# Fitting a nanobody to an Ssb-like OB fold

The surface covered by this nanobody is a stretch of β-strands and adjoining loops, rich in aromatic and basic side chains. It belongs to our target, a single-stranded DNA binding protein with an Ssb-like OB fold domain.

Target sequence: MKIAELKPGMRRVDVKGKIVDVESPREVQTKFGPGQVASATLQDESGSVKVTLWNENISKVAVNDTVEIQNGYVDSFRGELQLNVGRYGKLAKVE

Starting nanobody: EVQLVESGGGVVQPGGSLRLSCAASGFTFSDHTMYWYRQAAGIERELIASITHDGKAYYVDSVKGRFTISRDNSENTMYLQMNSLRAEDTGLYYCARAAPPYETDDDDDFYWGQGTLVTVSS

Co-folded model of the target and the binder:
Amino acid sequence: MKIAELKPGMRRVDVKGKIVDVESPREVQTKFGPGQVASATLQDESGSVKVTLWNENISKVAVNDTVEIQNGYVDSFRGELQLNVGRYGKLAKVE
Amino acid sequence: EVQLVESGGGVVQPGGSLRLSCAASGFTFSDHTMYWYRQAAGIERELIASITHDGKAYYVDSVKGRFTISRDNSENTMYLQMNSLRAEDTGLYYCARAAPPYETDDDDDFYWGQGTLVTVSS
């Protein structure tokens, strides 16, 4: 589906786009111990969205990569829309 | 701990109305977008409406014009006013909040209430 179609509360979304920015990872404490999180911007022809990347998913992407997110979910927090891969979603680089 | 408790479900005739409530605790309610989902028998939960932290509402087409979502941030409560009810609206209605990754032990990325049953029958 296209990024402009994303709405808060959508689950099991599949999105494909280009990574146009990746912020530096930071370490955070989670209830499962230390983790790493980074924010990226995913863009397609319809728009862009922030994507939260956790742990091994951070190293799977670089600026200008085309990626696909499967089984993601969409939320908004204080009015900012976010696409989350989630612990059980998949992120894969498209060749 | 995050808790969501729905109430207000019941049995109504087609064309009737119900108002559902969702009482929230264990988090800063006023920061979060809140959701209503419903589940008919044999079907996965479906999103029906959402409301942002500052009151902007979104509806799926099947309920638009008939249902109104609202929130009272001072009471940590979300509501769903359901008018012009139809048999197809029968189901278990859940309020929900998205969970950040790695915040729950479950397979689900949302916190859910227990649900409140709405039955529309003649």

All structures here are computed, as is every verdict on whether a change strengthens, weakens or maintains binding; nothing is measured. Numbering is sequential along each chain and follows no antibody scheme.

In the starting model, the binder's CDR1 and CDR2 lie along the target segment from Asp75 to Gly79. Framework residues cover target Gly9, Arg11 and Arg12, while the acidic CDR3 reaches target Lys31, Phe32, Trp54, Tyr73 and Arg87. Each step makes substitutions in the template, meaning the best design so far, and is compared with it.

## 1. Asp108Trp

Asp108Trp leaves predicted affinity about the same. In CDR3, the aspartate's salt bridge to target Arg11 gives way to tryptophan packing and a backbone hydrogen bond with that arginine. Binder Phe110 and Trp112 lose their contacts with it, so gains and losses may cancel. The template is unchanged.

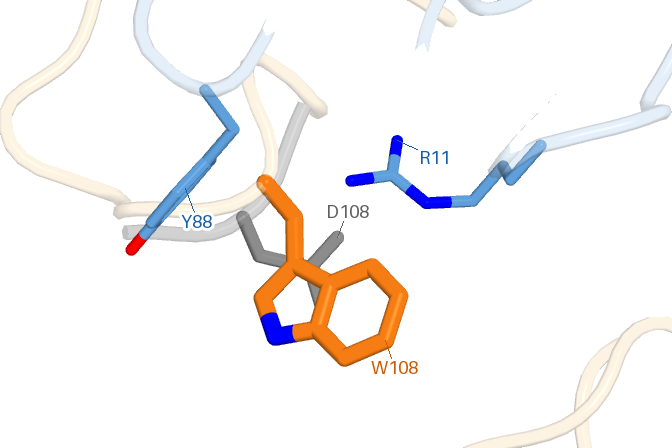
Asp108Trp, with the old side chain in gray, the new one in orange, and target Arg11 and Tyr88 in blue. Throughout, dashed lines are the polar contacts of just the one model drawn; the text follows the consensus of the predictions, so the two can differ.

## 2. Tyr35Ile + Phe110Leu

Tyr35Ile + Phe110Leu ranks far lower and is dropped. In the template, CDR1's Tyr35 rests against target Pro8 and Gly9 and hydrogen-bonds to target Asp75, while CDR3's Phe110 lies against target Arg11 and Tyr73. The variant cannot be placed reliably on the target. Smaller aliphatic side chains plausibly fail to replace the rings and the hydroxyl, but either substitution could be responsible.

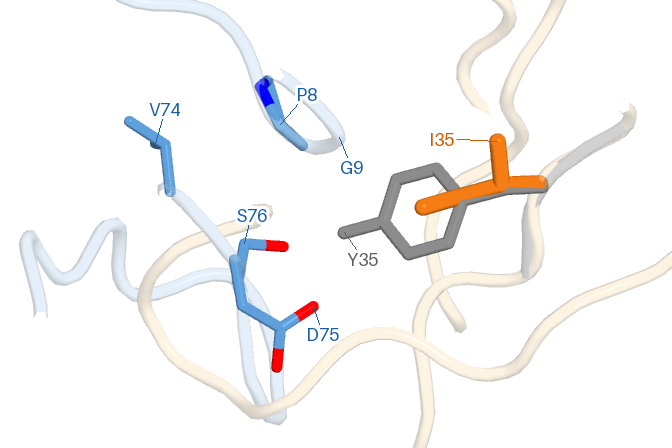
Tyr35Ile, overlaid on the earlier design's pose, near target Pro8, Gly9 and Asp75.

## 3. Thr104Asp

With Thr104Asp, the predicted effect is neutral. This CDR3 threonine only grazes target Lys31, Phe32 and Arg87, and the aspartate grazes just the arginine. Binder Tyr102 trades target Arg87 for Thr30. The added charge forms no salt bridge, which may explain why it brings no benefit, and the template stays.

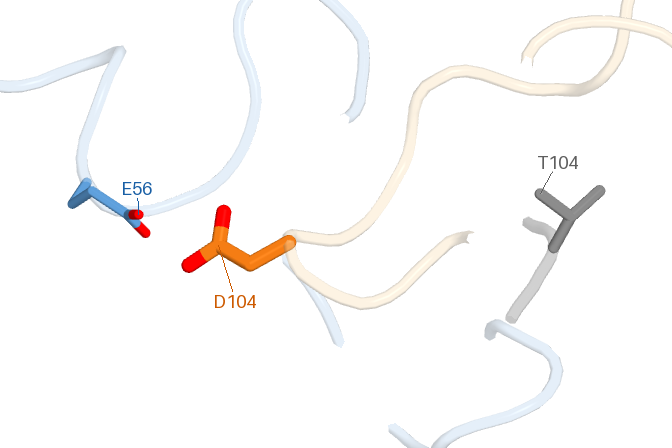
Thr104Asp, with the old binder overlaid on the new pose and target Glu56 shown.

## 4. Pro101Asn + Asp108Ser

Pro101Asn + Asp108Ser ranks about level with the template and is not kept. In CDR3, Pro101 contacts target Trp54 and Gly86, whereas asparagine contacts target Gly86 and Arg87. Binder Ser108 gives up the salt bridge to target Arg11, and binder Asp105 loses its own to target Lys31. These ion pairs may contribute little, as is common when water competes for the charges.

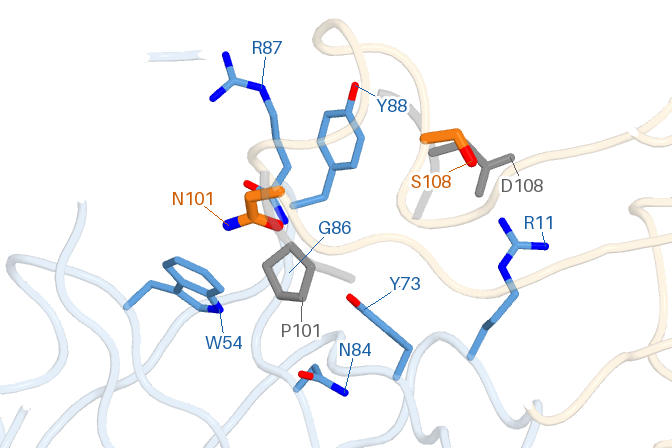
Pro101Asn + Asp108Ser among target Arg11, Trp54, Tyr73, Gly86 and Arg87.

## 5. His32Tyr + Tyr35Lys

For His32Tyr + Tyr35Lys, predicted affinity decreases sharply. Both positions are in CDR1, where His32 normally leans on target Phe77 and Tyr35 spans target Pro8, Gly9 and Asp75. No dependable complex emerges. Lysine could in principle pair with the aspartate, but a flexible charged chain may be a poor substitute for a ring. Its effect cannot be separated from that of His32Tyr, and both are discarded.

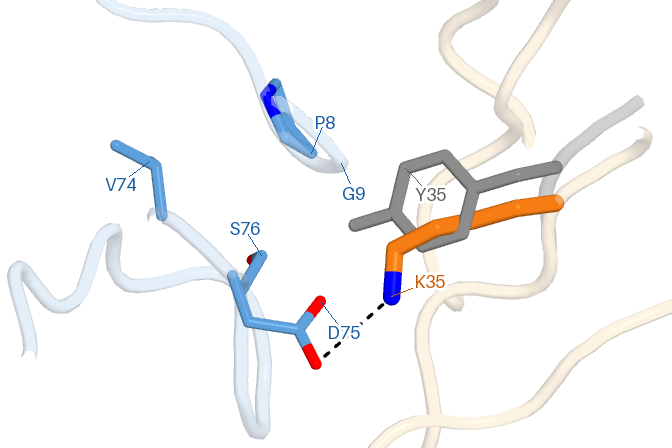
Tyr35Lys beside target Pro8, Gly9, Asp75 and Ser76.

## 6. Asp106Tyr + Phe110His

The CDR3 pair Asp106Tyr + Phe110His performs much like the template in silico. Binder position 106 remains peripheral, brushing target Arg87 instead of Tyr88. Binder His110 keeps the contact with target Arg11 but not with Tyr73, and binder Asp108 and Trp112 release that arginine. Gains elsewhere, including a backbone hydrogen bond from binder Thr33 to target Ser76, may compensate. Neither substitution is retained.

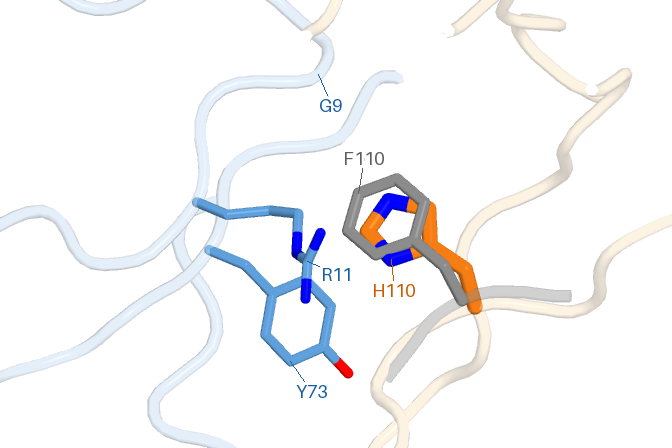
Phe110His with target Gly9, Arg11 and Tyr73.

## 7. Asp105Trp

Asp105Trp makes no appreciable difference to predicted affinity. CDR3 loses its salt bridge to target Lys31, and the tryptophan only skims target Arg87 and Tyr88. The bridge appears dispensable, and the large ring finds little to bury itself against. The template stands.

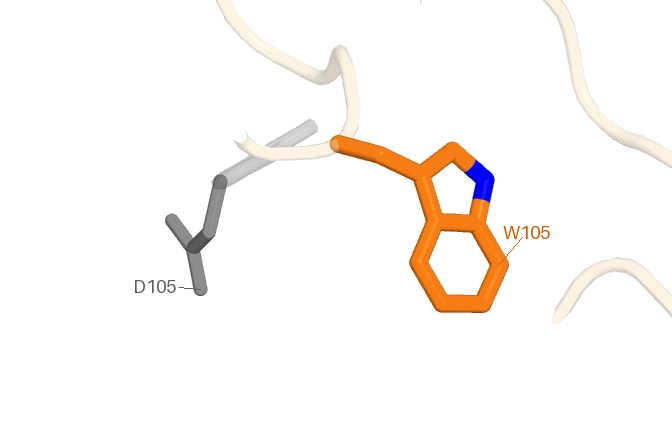
Asp105Trp, with the old binder overlaid on the new pose and no target residue close enough to draw.

## 8. Tyr35Arg + His53Tyr

Tyr35Arg + His53Tyr underperforms heavily in silico and is set aside. The template's His53, in CDR2, lies against target Arg78 and hydrogen-bonds to the backbone of target Gly79. Its Tyr35 offers a ring to target Pro8 and Gly9 and a hydroxyl to Asp75. Disturbing either arrangement could be costly, but without a trustworthy model of the variant, the cause stays open.

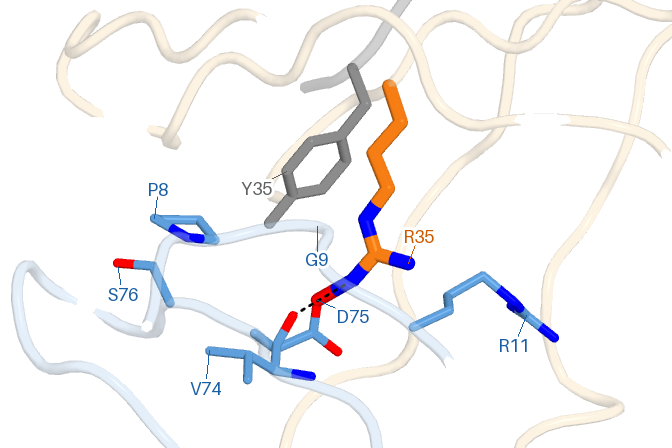
Tyr35Arg near target Pro8, Gly9, Arg11 and Asp75.

## 9. Asp31Thr + Asp109Lys

The predicted effect of Asp31Thr + Asp109Lys is strongly negative. In the template, CDR1's Asp31 contacts target Phe77 and holds target Arg78 through a salt bridge and a backbone hydrogen bond, while CDR3's Asp109 touches target Tyr73. The variant has no well-defined binding mode and is rejected. Threonine cannot form that salt bridge, and a long, positive lysine may fit poorly against this basic surface; either could matter.

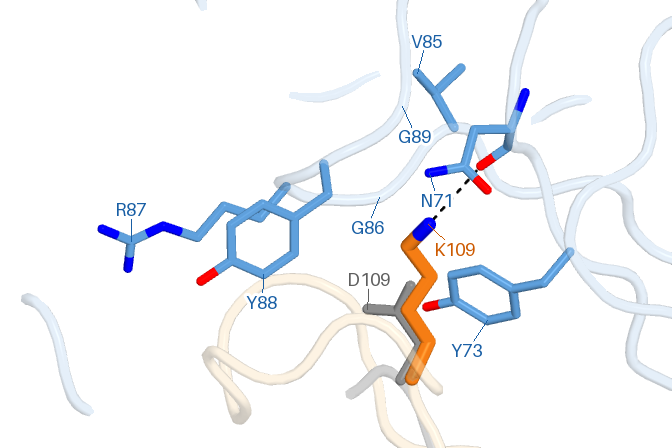
Asp109Lys with target Tyr73, Gly86, Arg87 and Tyr88.

## 10. Tyr58Arg + Ala99Gly

Tyr58Arg + Ala99Gly ranks higher and becomes the template. In CDR2, Tyr58 has no stable partner, and its replacement sits near target Lys7, a like charge. In CDR3, Gly99 preserves alanine's backbone hydrogen bond to target Tyr73.

These local contacts do not explain the gain. Elsewhere, binder Thr33 adds a backbone hydrogen bond to target Ser76 and binder Asp109 reaches target Gly86, while binder Tyr102 leaves target Arg87. Glycine may let the loop settle differently, but neither substitution is tested alone.

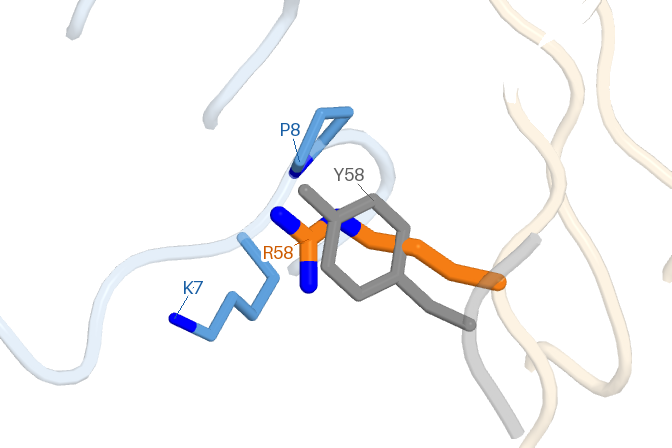
Tyr58Arg next to target Lys7 and Pro8.

## 11. Tyr35His + Glu103Tyr

With Tyr35His + Glu103Tyr, predicted affinity is far lower, and the template stays. The variant's placement is too uncertain to read. In the template, CDR3's Glu103 makes only glancing contact with target Thr30, Lys31 and Phe32, so suspicion falls on binder position 35, where histidine may be too short to reach target Asp75. Every Tyr35 replacement so far accompanies a large drop, though always with a second substitution.

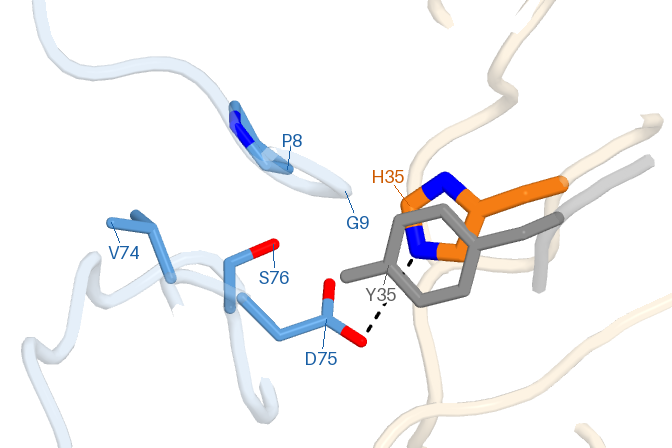
Tyr35His facing target Pro8, Gly9, Asp75 and Ser76.

## 12. Asp31Glu + Thr33Gly

Asp31Glu + Thr33Gly outperforms the template in silico, and both CDR1 substitutions are carried forward. In the outgoing template, Asp31 no longer forms its salt bridge to target Arg78. The longer glutamate restores it and keeps the other contacts. Binder Gly33 sheds threonine's side-chain interactions with target Ser76 but retains the backbone hydrogen bond.

Binder Tyr35 now also hydrogen-bonds to the backbone of target Ser76, and the backbone of binder Thr104 to target Arg87. Longer reach at one position and less bulk at the other may both help.

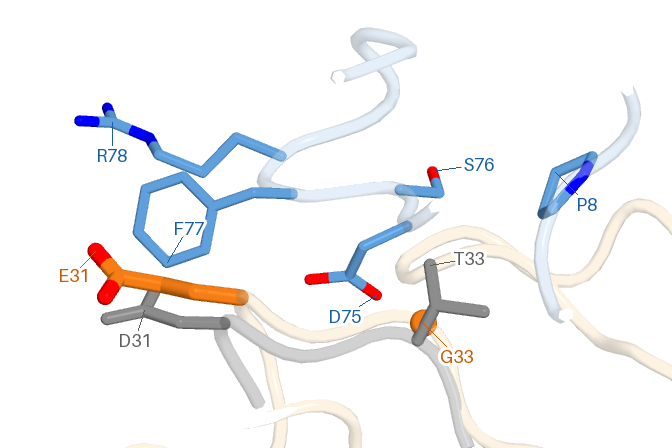
Asp31Glu + Thr33Gly along target Ser76, Phe77 and Arg78.

## 13. Asp109Gly

With Asp109Gly, predicted affinity increases, giving a new template. The outgoing aspartate contacts target Tyr73, Gly86 and Arg87 and hydrogen-bonds to that arginine's backbone, whereas glycine hardly reaches target Tyr73. Binder Thr104 also loses its bond to the arginine.

In exchange, binder Pro100 meets target Trp54, binder Pro101 meets target Tyr73, and binder Glu103 meets target Lys31. Here a single substitution earns the credit: removing a side chain, even a well-connected one, apparently lets the rest of CDR3 fit better.

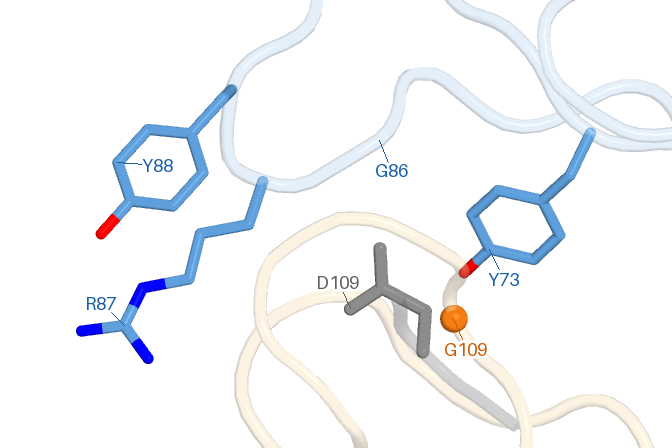
Asp109Gly beside target Tyr73, Gly86, Arg87 and Tyr88.

## 14. Pro101His

Pro101His ranks far lower and is not adopted. The CDR3 proline nestles among target Trp54, Tyr73, Gly86 and Arg87, but histidine lies against target Phe77 instead. Binder Gly99 loses its hydrogen bond to target Tyr73, and binder Pro100 leaves target Trp54. Since asparagine is tolerated in step 4, albeit on an earlier template, histidine's bulk seems a likelier cause than a strict need for proline.

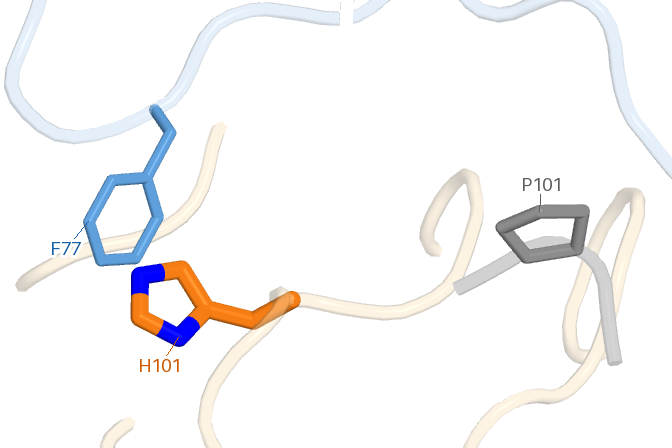
Pro101His near target Phe77, with the old binder overlaid on the new pose.

## 15. Gly109Leu + Phe110Val

Gly109Leu + Phe110Val has a large negative predicted effect, so the template is unchanged. Its Gly109 only brushes target Tyr73, while its Phe110 covers target Gly9, Arg11 and Tyr73. No credible complex is obtained for the variant. Leucine may crowd CDR3, and valine may be too small to replace the ring. The tolerance of His110 in step 6 is consistent with a preference for a flat side chain there.

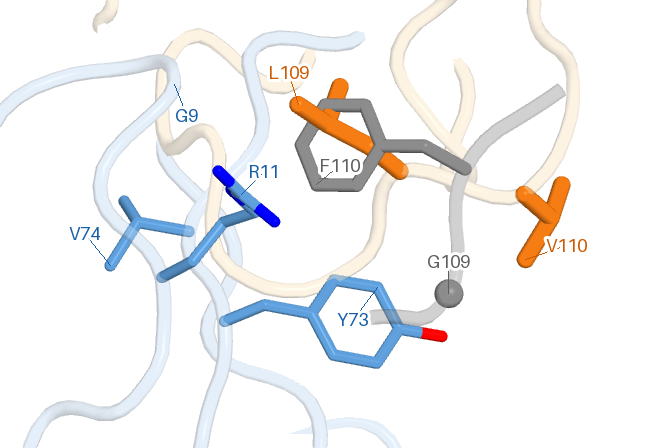
Gly109Leu + Phe110Val, overlaid on the earlier design's pose, with target Gly9, Arg11 and Tyr73.

## 16. Pro101Lys + Gly109Leu

Pro101Lys + Gly109Leu underperforms by a wide margin in silico and is discarded. It enlarges two compact CDR3 residues near target Tyr73, including the proline that rests on target Trp54. Crowding is a reasonable inference, but the variant's orientation is unresolved and neither substitution can be singled out.

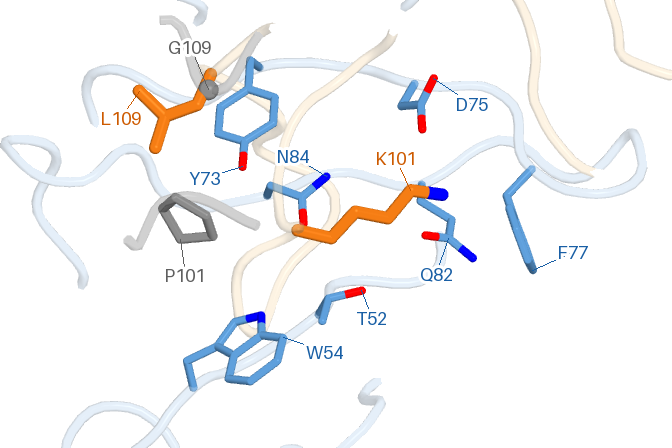
Pro101Lys + Gly109Leu, overlaid on the earlier design's pose, near target Trp54, Tyr73 and Asn84.

## 17. Lys56Arg + Arg58Tyr

For Lys56Arg + Arg58Tyr, predicted affinity is higher, and this CDR2 pair enters the template. Neither residue at position 56 has a lasting target contact. At 58, the restored tyrosine lies against target Lys7 as arginine does, but without the like charge.

Binder Ser50 gains packing and a hydrogen bond with target Pro8, and binder Leu47 reaches target Met10. Binder Arg45 and Glu103 lose contacts with target Arg11 and Lys31, respectively. Relief of repulsion is a plausible, unisolated explanation. It also hints that Arg58 may have been a passenger in step 10.

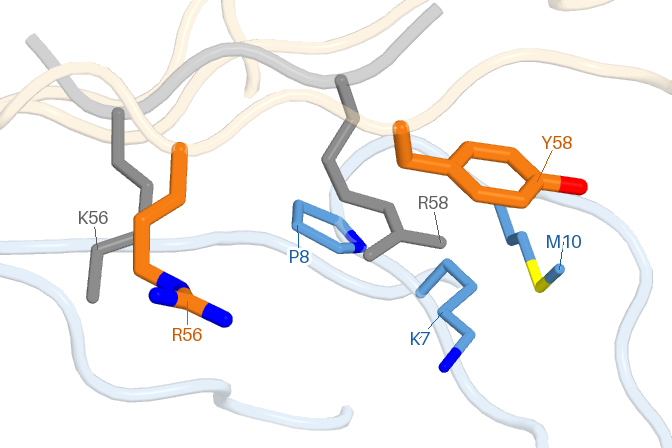
Lys56Arg + Arg58Tyr with target Lys7, Pro8 and Met10.

## 18. Asp107Leu

With Asp107Leu, predicted affinity decreases greatly. The CDR3 aspartate lies at the fringe of target Arg87 and Tyr88, whereas leucine contacts target Arg11 and the binder shifts. Despite new CDR2 contacts, framework residues Tyr37, Glu44 and Leu47 lose their interactions with target Gly9, Arg12 and Met10, respectively. The leucine may favor burial in an arrangement that sacrifices these anchors. It is not kept.

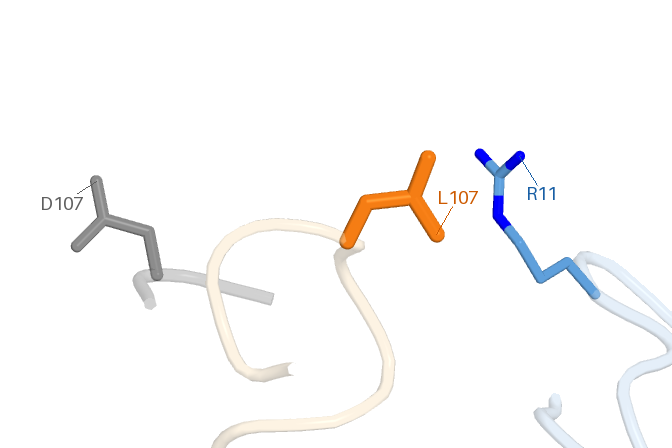
Asp107Leu near target Arg11, with the old binder overlaid on the new pose.

## What this target wants from a binder

The best design is the template from step 17, which ranks far higher than the start. It carries Asp31Glu + Thr33Gly + Lys56Arg + Ala99Gly + Asp109Gly.

Final sequence: EVQLVESGGGVVQPGGSLRLSCAASGFTFSEHGMYWYRQAAGIERELIASITHDGRAYYVDSVKGRFTISRDNSENTMYLQMNSLRAEDTGLYYCARAGPPYETDDDDGFYWGQGTLVTVSS

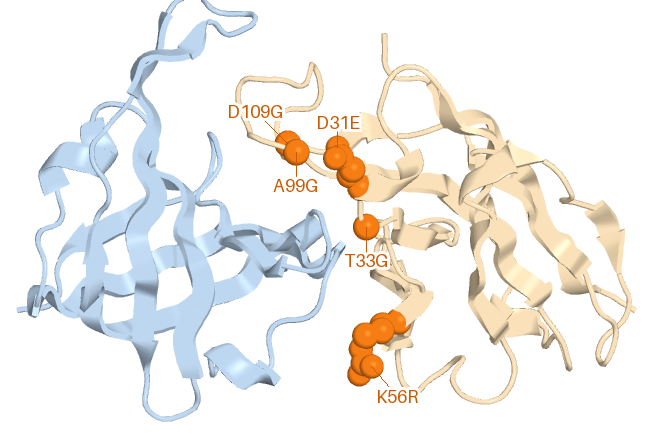
The final complex, with the target in pale blue, the binder in pale orange, and side chains that differ from the start as orange spheres.

Along target Asp75 to Gly79, the predictions favor a binder with an acid at 31 that reaches target Arg78, together with glycine at 33. Binder His32 and His53 flank them, and Tyr35 links target Pro8 and Gly9 to Asp75 and Ser76. Over target Lys7 to Arg12, the modelled interface rests on binder Tyr37, Glu44, Leu47, Ser50, Trp112, an uncharged Tyr58 and a ring at 110. The evidence for rings at 35 and 110 comes only from paired substitutions.

Around target Trp54 and Tyr73, the predictions favor a compact CDR3, with glycines at 99 and 109, prolines at 100 and 101, and Tyr102 extending to target Phe32. They argue against replacing binder Tyr35, adding bulk at 101 or 109, putting an aliphatic residue at 110, or placing leucine at 107. The substitutions tried at binder positions 104, 105, 106 and 108 change little, so even against this basic surface, the fit of CDR3 seems to matter more to predicted affinity than its negative charge.